# Substitutions in a nanobody modelled against a DUF1573 protein

The target is a DUF1573 domain-containing protein from Capnocytophaga canis: MSYKYFLIFLFLLISCQEKKTKTGSVKQASRSVEYEVSEGVLEPKRNRIKIQNVKKGERLVQRFILSNTGTEMVRILGNDASCNCTEVLISKKEIQPTDTISVQMIIETSDKEVGNHNVNTVLTTNGKQKFYNLEIDFTVVTND

The starting binder is a nanobody (VHH): EVQLVESGGGLVQAGGSLRLSCVASGIKGSKSRLAWYRQPPGNERDWVATIFSSLGMAADSVKGRFTVSRDNAKNTLYLQMNSLEPEDTATYYCWDVRSEIWGQGTLVTVSS

This is the structural model for those sequences.
């Protein structure tokens, strides 16, 4: 029996024991992954933007700026946009004290009828404030 | 149009368990973002726990004792409360972050 097959066989046995140990730790499978809470404070410069005279089919690109005014790092855990028409781009997920981030919202308006609309995204963070609702109100008008 | 209905509160002895439910209705086209808060008697409303995707986050005071879970098909947020202590006595509220609507709350009383 060559070294090659012996090492592979030993590696497989170790993997099986480790999997059995991990499986035998059923308590780990029942645990959810939890993030550490931070005392950091994210403050948006603004949380609502209003846009007039949007032509149907126009792509809207808007940016929100948030600053960490606290003393600890804040992590953005994720975001949820209100519609599939919206793409959200976040400049970074870990914001050190005194640092800033930008949240860019890109809205496709081809399926939006004439009139008033609201789209938003909810940011979820581990900071002192857990949730941020960033909103864009816009009015779609007829094309010339 | 958004409505939140909490249930499952009651009187329980210290060391006991309760499971709270928050059923959301009137939410169109997107998933609700629900969170648990609580208001102890004579105190301010404090955040308790939330779930994002499959990842939970809980206040330090309840970490390891409370577990949050979600049923997306039923638009329902759950709070499993174990090893309850008298200081967990509060009215428990569900919050929909997107609509900024509160439920009416469910009272939990933990006796020693």
């Amino acid at each position: 029996m060559s070294y090659k097959y012996f090492l592979i066989f030993l590696f497989l046995l170790i993997s099986c024991q480790e999997k059995k140990t991990k499986t035998g730790s059923v308590k780990q499978a029942s645990r959810s992954v939890e993030y550490e809470v931070s005392e950091g404070v994210l403050e948006p410069k603004r949380n609502r933007i209003k846009i007039q005279n949007v032509k149907k089919g126009e792509r809207l690109v808007q940016r929100f700026i948030l600053s960490n005014t606290g003393t600890e790092m804040v992590r953005i855990l994720g975001n949820d946009a209100s519609c599939n028409c919206t793409e959200v781009l976040i400049s970074k997920k870990e914001i050190q004290p005194t640092d800033t981030i930008s949240v860019q919202m890109i809205i496709e308006t081809s399926d939006k009828e004439v009139g008033n609309h609201n789209v938003n995204t909810v940011l979820t963070t581990n900071g002192k404030q857990k949730f941020y609702n960033l909103e864009i109100d816009f009015t779609v008008v007829t094309n010339d | 149009e958004v409505q939140l209905v909490e249930s499952g509160g009651g009187l329980v002895q210290a060391g006991g368990s309760l499971r709270l439910s928050c059923v959301a209705s009137g939410i169109k086209g997107s998933k609700s973002r629900l969170a648990w808060y609580r208001q102890p008697p004579g105190n301010e409303r404090d955040w308790v726990a939330t779930i994002f995707s499959s990842l939970g986050m809980a206040a330090d005071s309840v970490k390891g004792r409370f577990t949050v879970s979600r049923d997306n098909a039923k638009n329902t947020l759950y709070l499993q409360m174990n090893s309850l202590e008298p200081e967990d006595t509060a009215t428990y509220y569900c919050w929909d972050v997107r609509s900024e609507i509160w439920g009416q709350g469910t009272l939990v009383t933990v006796s020693s």

Residues are numbered sequentially along each chain, without an antibody numbering scheme. All structures and binding effects here are computed, and none has been measured.

The site spans several target strands and nearby loops. It offers nonpolar side chains at V33, Y35, V37, L77, V122 and F131, and polar or charged groups at D80, S82, N120, T124, K130, N133 and E135.

In the starting model, the binder's CDR1 meets target D80 and F131, CDR2 lies against the region around target V33, Y35 and L77, and CDR3 reaches target N120, V122 and N133. Each trial alters the baseline, meaning the best design so far, and is compared with it.

## Trial 1: T50→I and V97→F

The T50→I and V97→F substitutions seem to hurt predicted binding. In the baseline, T50 in CDR2 and V97 in CDR3 both rest against target F131, and V97 also meets target V122. The variant cannot be placed reliably on the target. Two larger side chains may crowd the F131 ring, but their effects cannot be separated. Neither is kept.

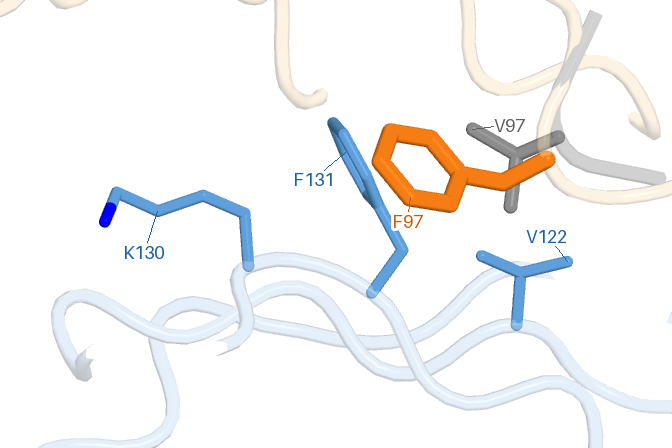
V97→F near target V122, K130 and F131, with the old side chain in gray, the new one in orange and target residues in blue. In every panel, a dashed line is a polar contact in that particular model; the text goes by what most predictions agree on, which may be fewer bonds.

## Trial 2: R33→H and A35→H

With R33→H and A35→H, predicted affinity falls sharply. Both CDR1 residues originally lie against target F131, and R33 forms a salt bridge with target D80. No dependable pose emerges for the variant. Histidine is shorter than arginine and mostly uncharged, yet much bulkier than alanine, so a lost bridge and crowding are both plausible. The baseline stands.

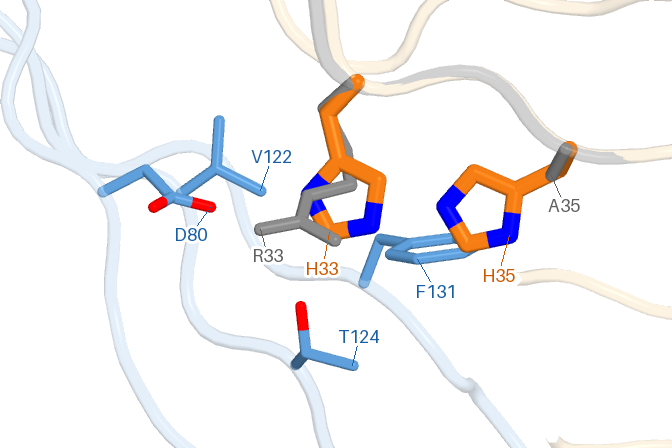
R33→H and A35→H beside target D80, V122, T124 and F131.

## Trial 3: V97→K

Here V97→K is evaluated, and the result is a far looser predicted binder than the baseline. Valine at this CDR3 position sits against target V122 and F131, whereas the lysine variant's placement is uncertain. A long, charged side chain probably suits this nonpolar spot poorly, since burying a charge means stripping away its water. Valine stays.

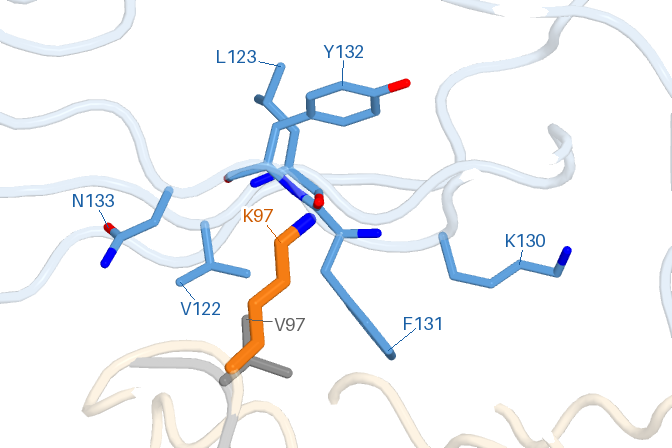
V97→K among target V122, K130, F131 and N133.

## Trial 4: L55→V

As a result of L55→V, predicted affinity decreases. L55 in CDR2 leans on target V33 and Y35, and the model finds no convincing arrangement once it is replaced. Valine is still hydrophobic, but it is shorter and branches closer to the backbone, so it may fit this target loop less well. Leucine is retained.

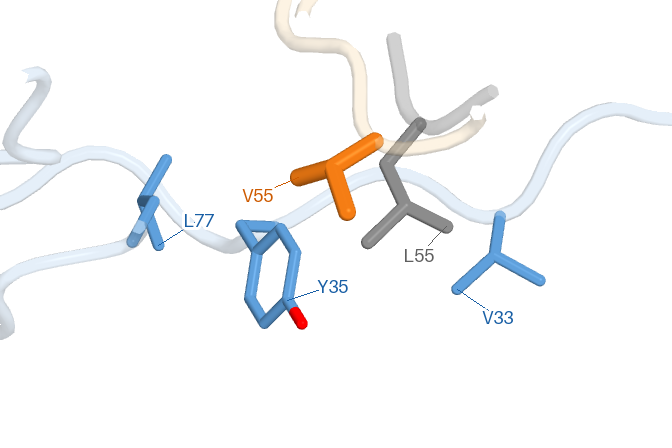
L55→V next to target V33, Y35 and L77.

## Trial 5: V97→L and E100→D

As long as V97→L and E100→D are both included, the binder is expected to fall far short of the baseline. In CDR3, V97 contacts target V122 and F131, while E100 lies near the like charge of target E135. The variant's contacts are uncertain. Leucine adds bulk and aspartate keeps the negative charge on a shorter arm, and either could be responsible. Both are dropped.

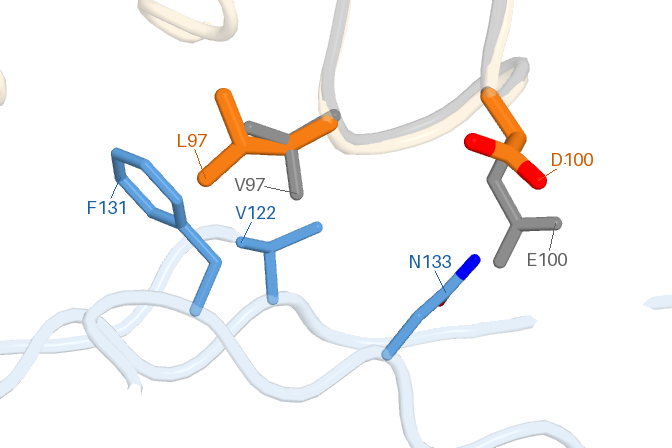
V97→L and E100→D with target V122, F131 and N133.

## Trial 6: G56→S

The G56→S substitution seems to help predicted binding. G56 in CDR2 shares a backbone hydrogen bond with target V33, whereas serine only grazes target V33 and Y35. These contacts do not explain the gain. Serine allows fewer backbone conformations than glycine and might steady the loop, though that is conjecture. S56 enters the baseline.

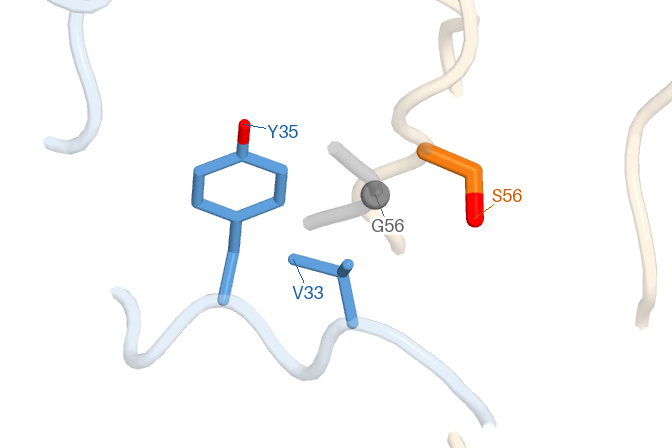
G56→S alongside target V33 and Y35.

## Trial 7: M57→E

With M57→E, computed affinity drops steeply. In the current baseline, M57 in CDR2 lies across target Y35, L77 and N126. The glutamate variant has no trustworthy pose. Methionine is flexible and nonpolar, and a carboxylate is probably a poor substitute against an aromatic ring and a leucine. M57 remains.

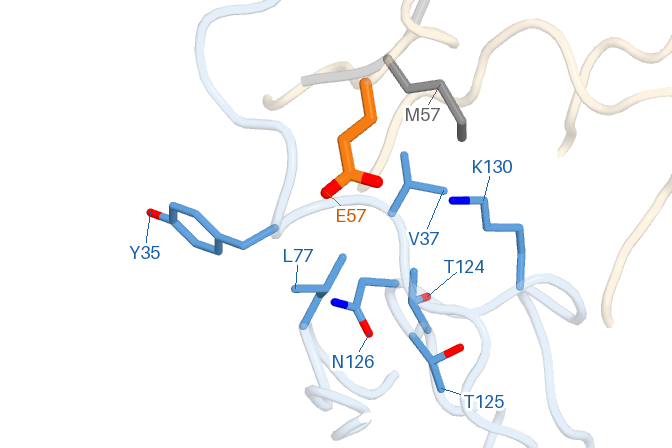
M57→E near target Y35, L77, N126 and K130.

## Trial 8: L55→V and R98→Y

The pair under evaluation is L55→V and R98→Y, and it gives a looser predicted binder than the baseline. Binder L55 contacts target V33 and Y35. R98 in CDR3 stretches along target D80, S82, N120 and V122, hydrogen bonding to N120 and the D80 backbone, while its own backbone bonds to target N133.

The variant cannot be positioned with confidence. Because L55→V was already unfavorable alone, this result says little about tyrosine itself. Neither substitution is carried forward.

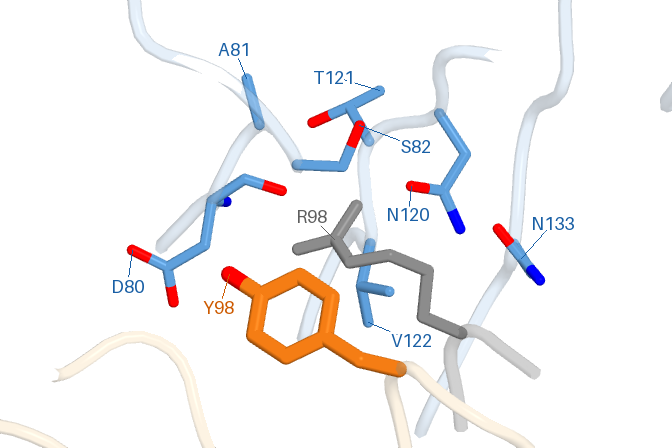
R98→Y among target D80, S82, N120, V122 and N133.

## Trial 9: R33→N and R98→D

As a result of R33→N and R98→D, predicted affinity increases. Binder position 33 gives up its salt bridge to target D80 and its contact with target F131, and the asparagine only brushes target D80 and V122. Binder D98 keeps the hydrogen bonds to target N120 and N133 but loses arginine's other contacts.

Locally these look like losses, but the whole binder shifts. Binder K31 now forms a salt bridge with target D80, and binder S53 hydrogen bonds to the same aspartate through both backbone and side chain. This rearrangement may account for the gain, which cannot be assigned to either substitution alone. Both join the baseline.

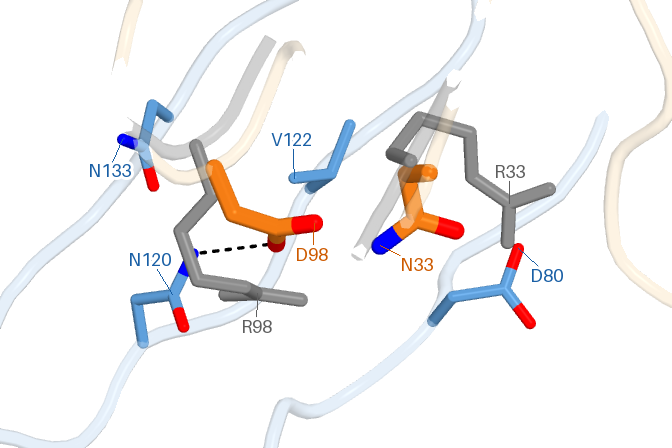
R33→N and R98→D with target D80, N120, V122 and N133.

## Trial 10: K31→R and V97→S

As long as it carries K31→R and V97→S, the binder is predicted to trail the baseline by a wide margin. K31 in CDR1 supplies the new salt bridge to target D80, and binder V97 still covers target V122 and F131. The variant yields no reliable complex. Arginine preserves the charge while serine sacrifices nonpolar surface, making V97→S the likelier cause, although it is not isolated. Both are discarded.

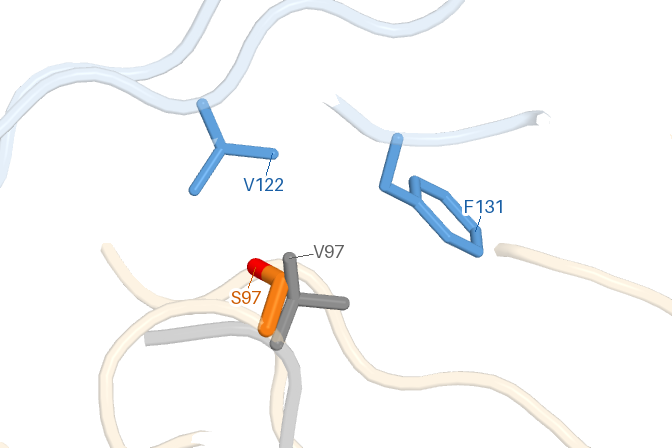
V97→S beside target V122 and F131.

## Trial 11: D98→S

The D98→S substitution seems to do almost nothing to predicted binding. Serine makes the same hydrogen bonds as aspartate, to target N120 and, through its backbone, to target N133. This suggests that the position does not need a negative charge. The salt bridge from binder K31 to target D80 also disappears without an evident net cost. The baseline keeps D98.

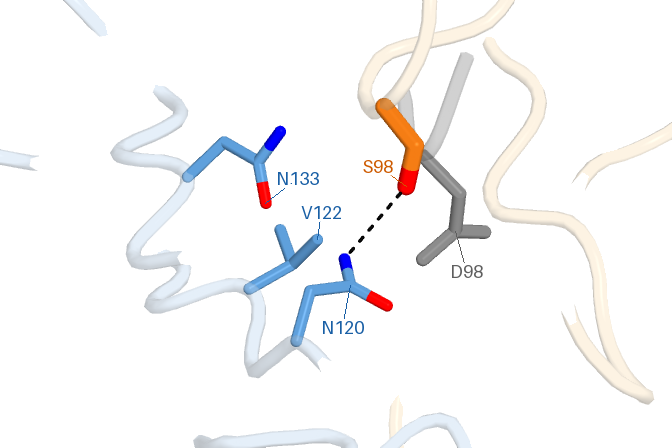
D98→S near target N120, V122 and N133.

## Trial 12: E100→T

With E100→T, modelled affinity falls a long way. E100 in CDR3 has only a glancing contact with target N133, yet replacing it leaves the binder without a well-defined placement. The contacts do not account for so large a loss, and an effect on the shape of CDR3 is only a possibility. E100 stays.

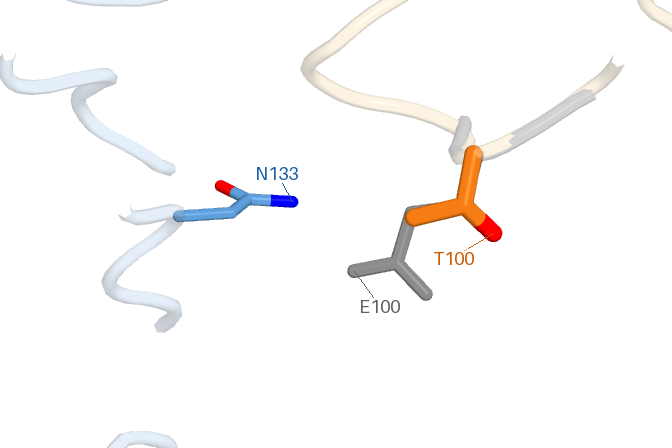
E100→T next to target N133.

## Trial 13: L55→G and M57→H

This trial evaluates L55→G and M57→H, and the binder is predicted to hold far more loosely than the baseline. In CDR2, L55 now just skims target S30, R31 and V33, while M57 presses against target V33, Y35 and L77. The new contacts cannot be read with confidence. Glycine may loosen the loop, and a rigid, polar histidine may fit where methionine sat less well. Neither is adopted.

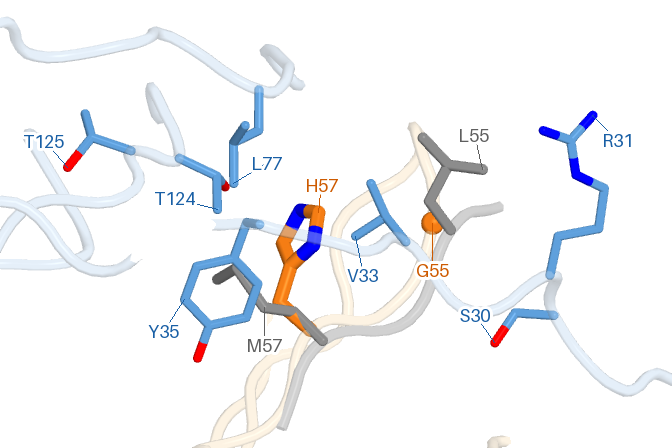
L55→G and M57→H among target R31, V33, Y35 and L77.

## Trial 14: S53→I and A58→D

As a result of S53→I and A58→D, computed affinity decreases greatly. In CDR2, S53 hydrogen bonds to target D80, and the backbone of A58 bonds to target Y35. The model does not settle on a pose for the variant. Isoleucine removes the hydroxyl that partners D80, and aspartate introduces a charge near target E34, so either may contribute. The baseline is unchanged.

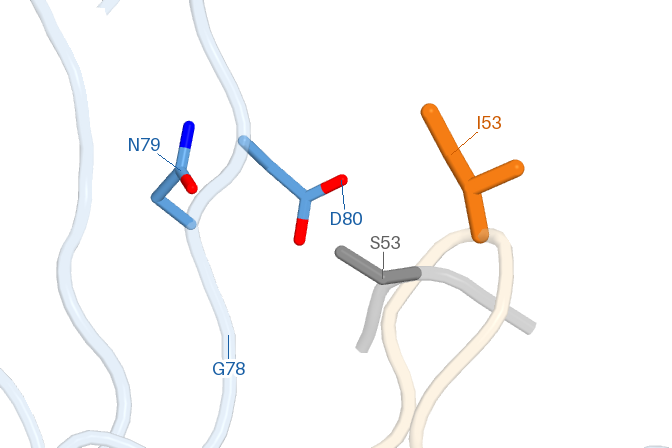
S53→I beside target G78, N79 and D80.

## Trial 15: A58→L and D98→R

As long as A58→L and D98→R are included together, the design is expected to outbind the baseline. Where binder A58 offered a backbone hydrogen bond to target Y35, leucine rests against target E34. The restored binder R98 keeps the bonds to target N120 and N133, reaches the backbone of target D80 again, and lies along target S82, N120 and V122.

Elsewhere, binder M57 gains contact with target K130, while framework Y37 loses contact with target F131. Broader packing by the two longer side chains plausibly explains the improvement, though their shares are unknown. Both are carried forward.

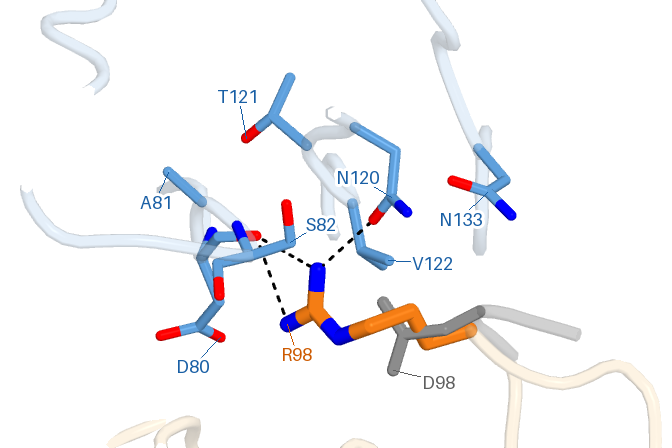
D98→R with target D80, S82, N120, V122 and N133.

## Trial 16: I51→Y

The I51→Y substitution seems to hurt predicted binding badly. I51 in CDR2 scarcely reaches target S30 and S32, and tyrosine makes firmer contact with S32. Binder N33 also gains a hydrogen bond to target T124, and binder R98 a salt bridge to target D80.

However, binder K31 loses its bridge to target D80, binder N33 leaves target V122, and binder F52 leaves target L77. The large ring may improve its own contact at the expense of the wider fit. I51 is retained.

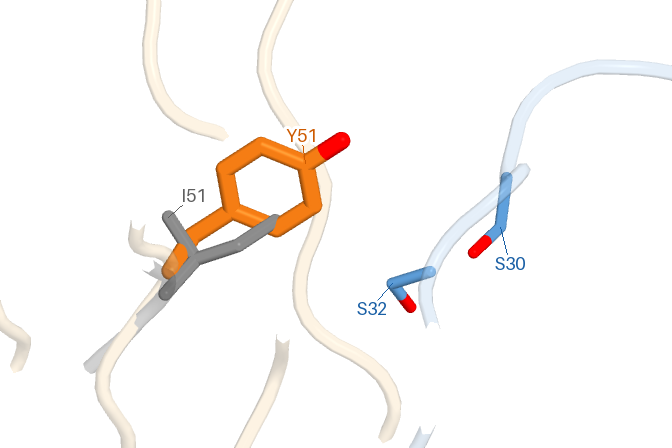
I51→Y near target S30 and S32.

## Trial 17: N33→F

With N33→F, predicted affinity rises. Asparagine at this CDR1 position hydrogen bonds to target D80 and touches target V122. Phenylalanine gives up that bond but sits against D80, V122 and also target F131. Framework Y37 regains contact with target F131, and binder S56 gains a hydrogen bond to the backbone of target R31, while binder K31 loses its salt bridge.

Fuller coverage of the nonpolar patch probably outweighs the lost polar contacts. F33 is kept.

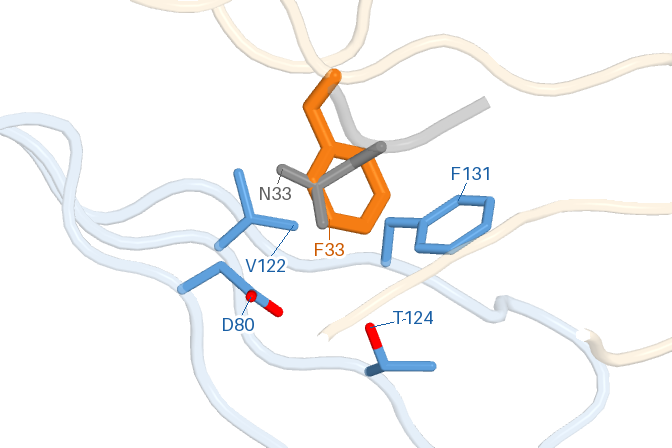
N33→F among target D80, V122, T124 and F131.

## What this target wants from a binder

The best design carries R33→F, G56→S and A58→L, with position 98 back at its original arginine. It is predicted to bind far better than the start, and its interface is modelled with confidence.

Its sequence is: EVQLVESGGGLVQAGGSLRLSCVASGIKGSKSFLAWYRQPPGNERDWVATIFSSLSMLADSVKGRFTVSRDNAKNTLYLQMNSLEPEDTATYYCWDVRSEIWGQGTLVTVSS

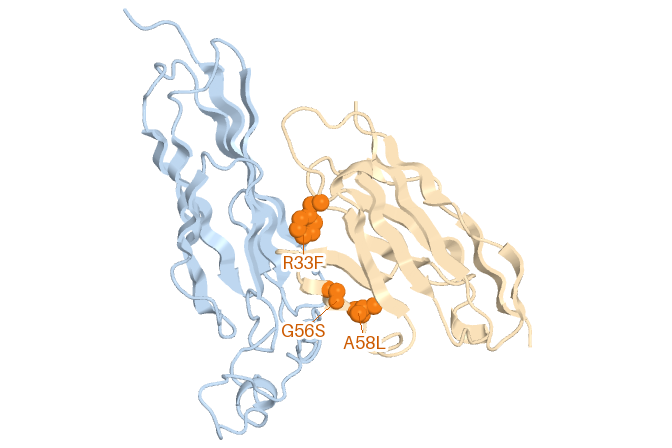
The whole final complex, with the target in pale blue, the binder in pale orange and side chains that differ from the start as orange spheres.

The predictions favor a largely nonpolar enclosure for target F131, built from binder F33, A35, Y37, W47, T50, W95 and V97, with F33 and V97 also covering target V122. Phenylalanine does better than asparagine at binder position 33. Valine is the safest choice at 97, where every variant fares worse, although only lysine is tried alone.

In CDR2, the predictions favor hydrophobic F52 and M57 against the surface around target V33, Y35, L77 and T124, with leucine rather than valine at 55. Binder S56 and L58 make backbone hydrogen bonds along the target loop from R31 to Y35. The benefit of S56 is shown on its own, and that of L58 only in combination.

The target's polar groups appear to want hydrogen bond partners: binder S53 for target D80, and binder R98 for target N120, N133 and the D80 backbone. Aspartate and serine at 98 also hold the N120 and N133 bonds, and a salt bridge to D80 seems dispensable.

The clearest things to avoid, according to the predictions, are lysine at binder position 97, glutamate at 57, tyrosine at 51 and threonine at 100. The first two put charge against nonpolar surface, and the last two show that a residue with little direct contact can still be costly to replace.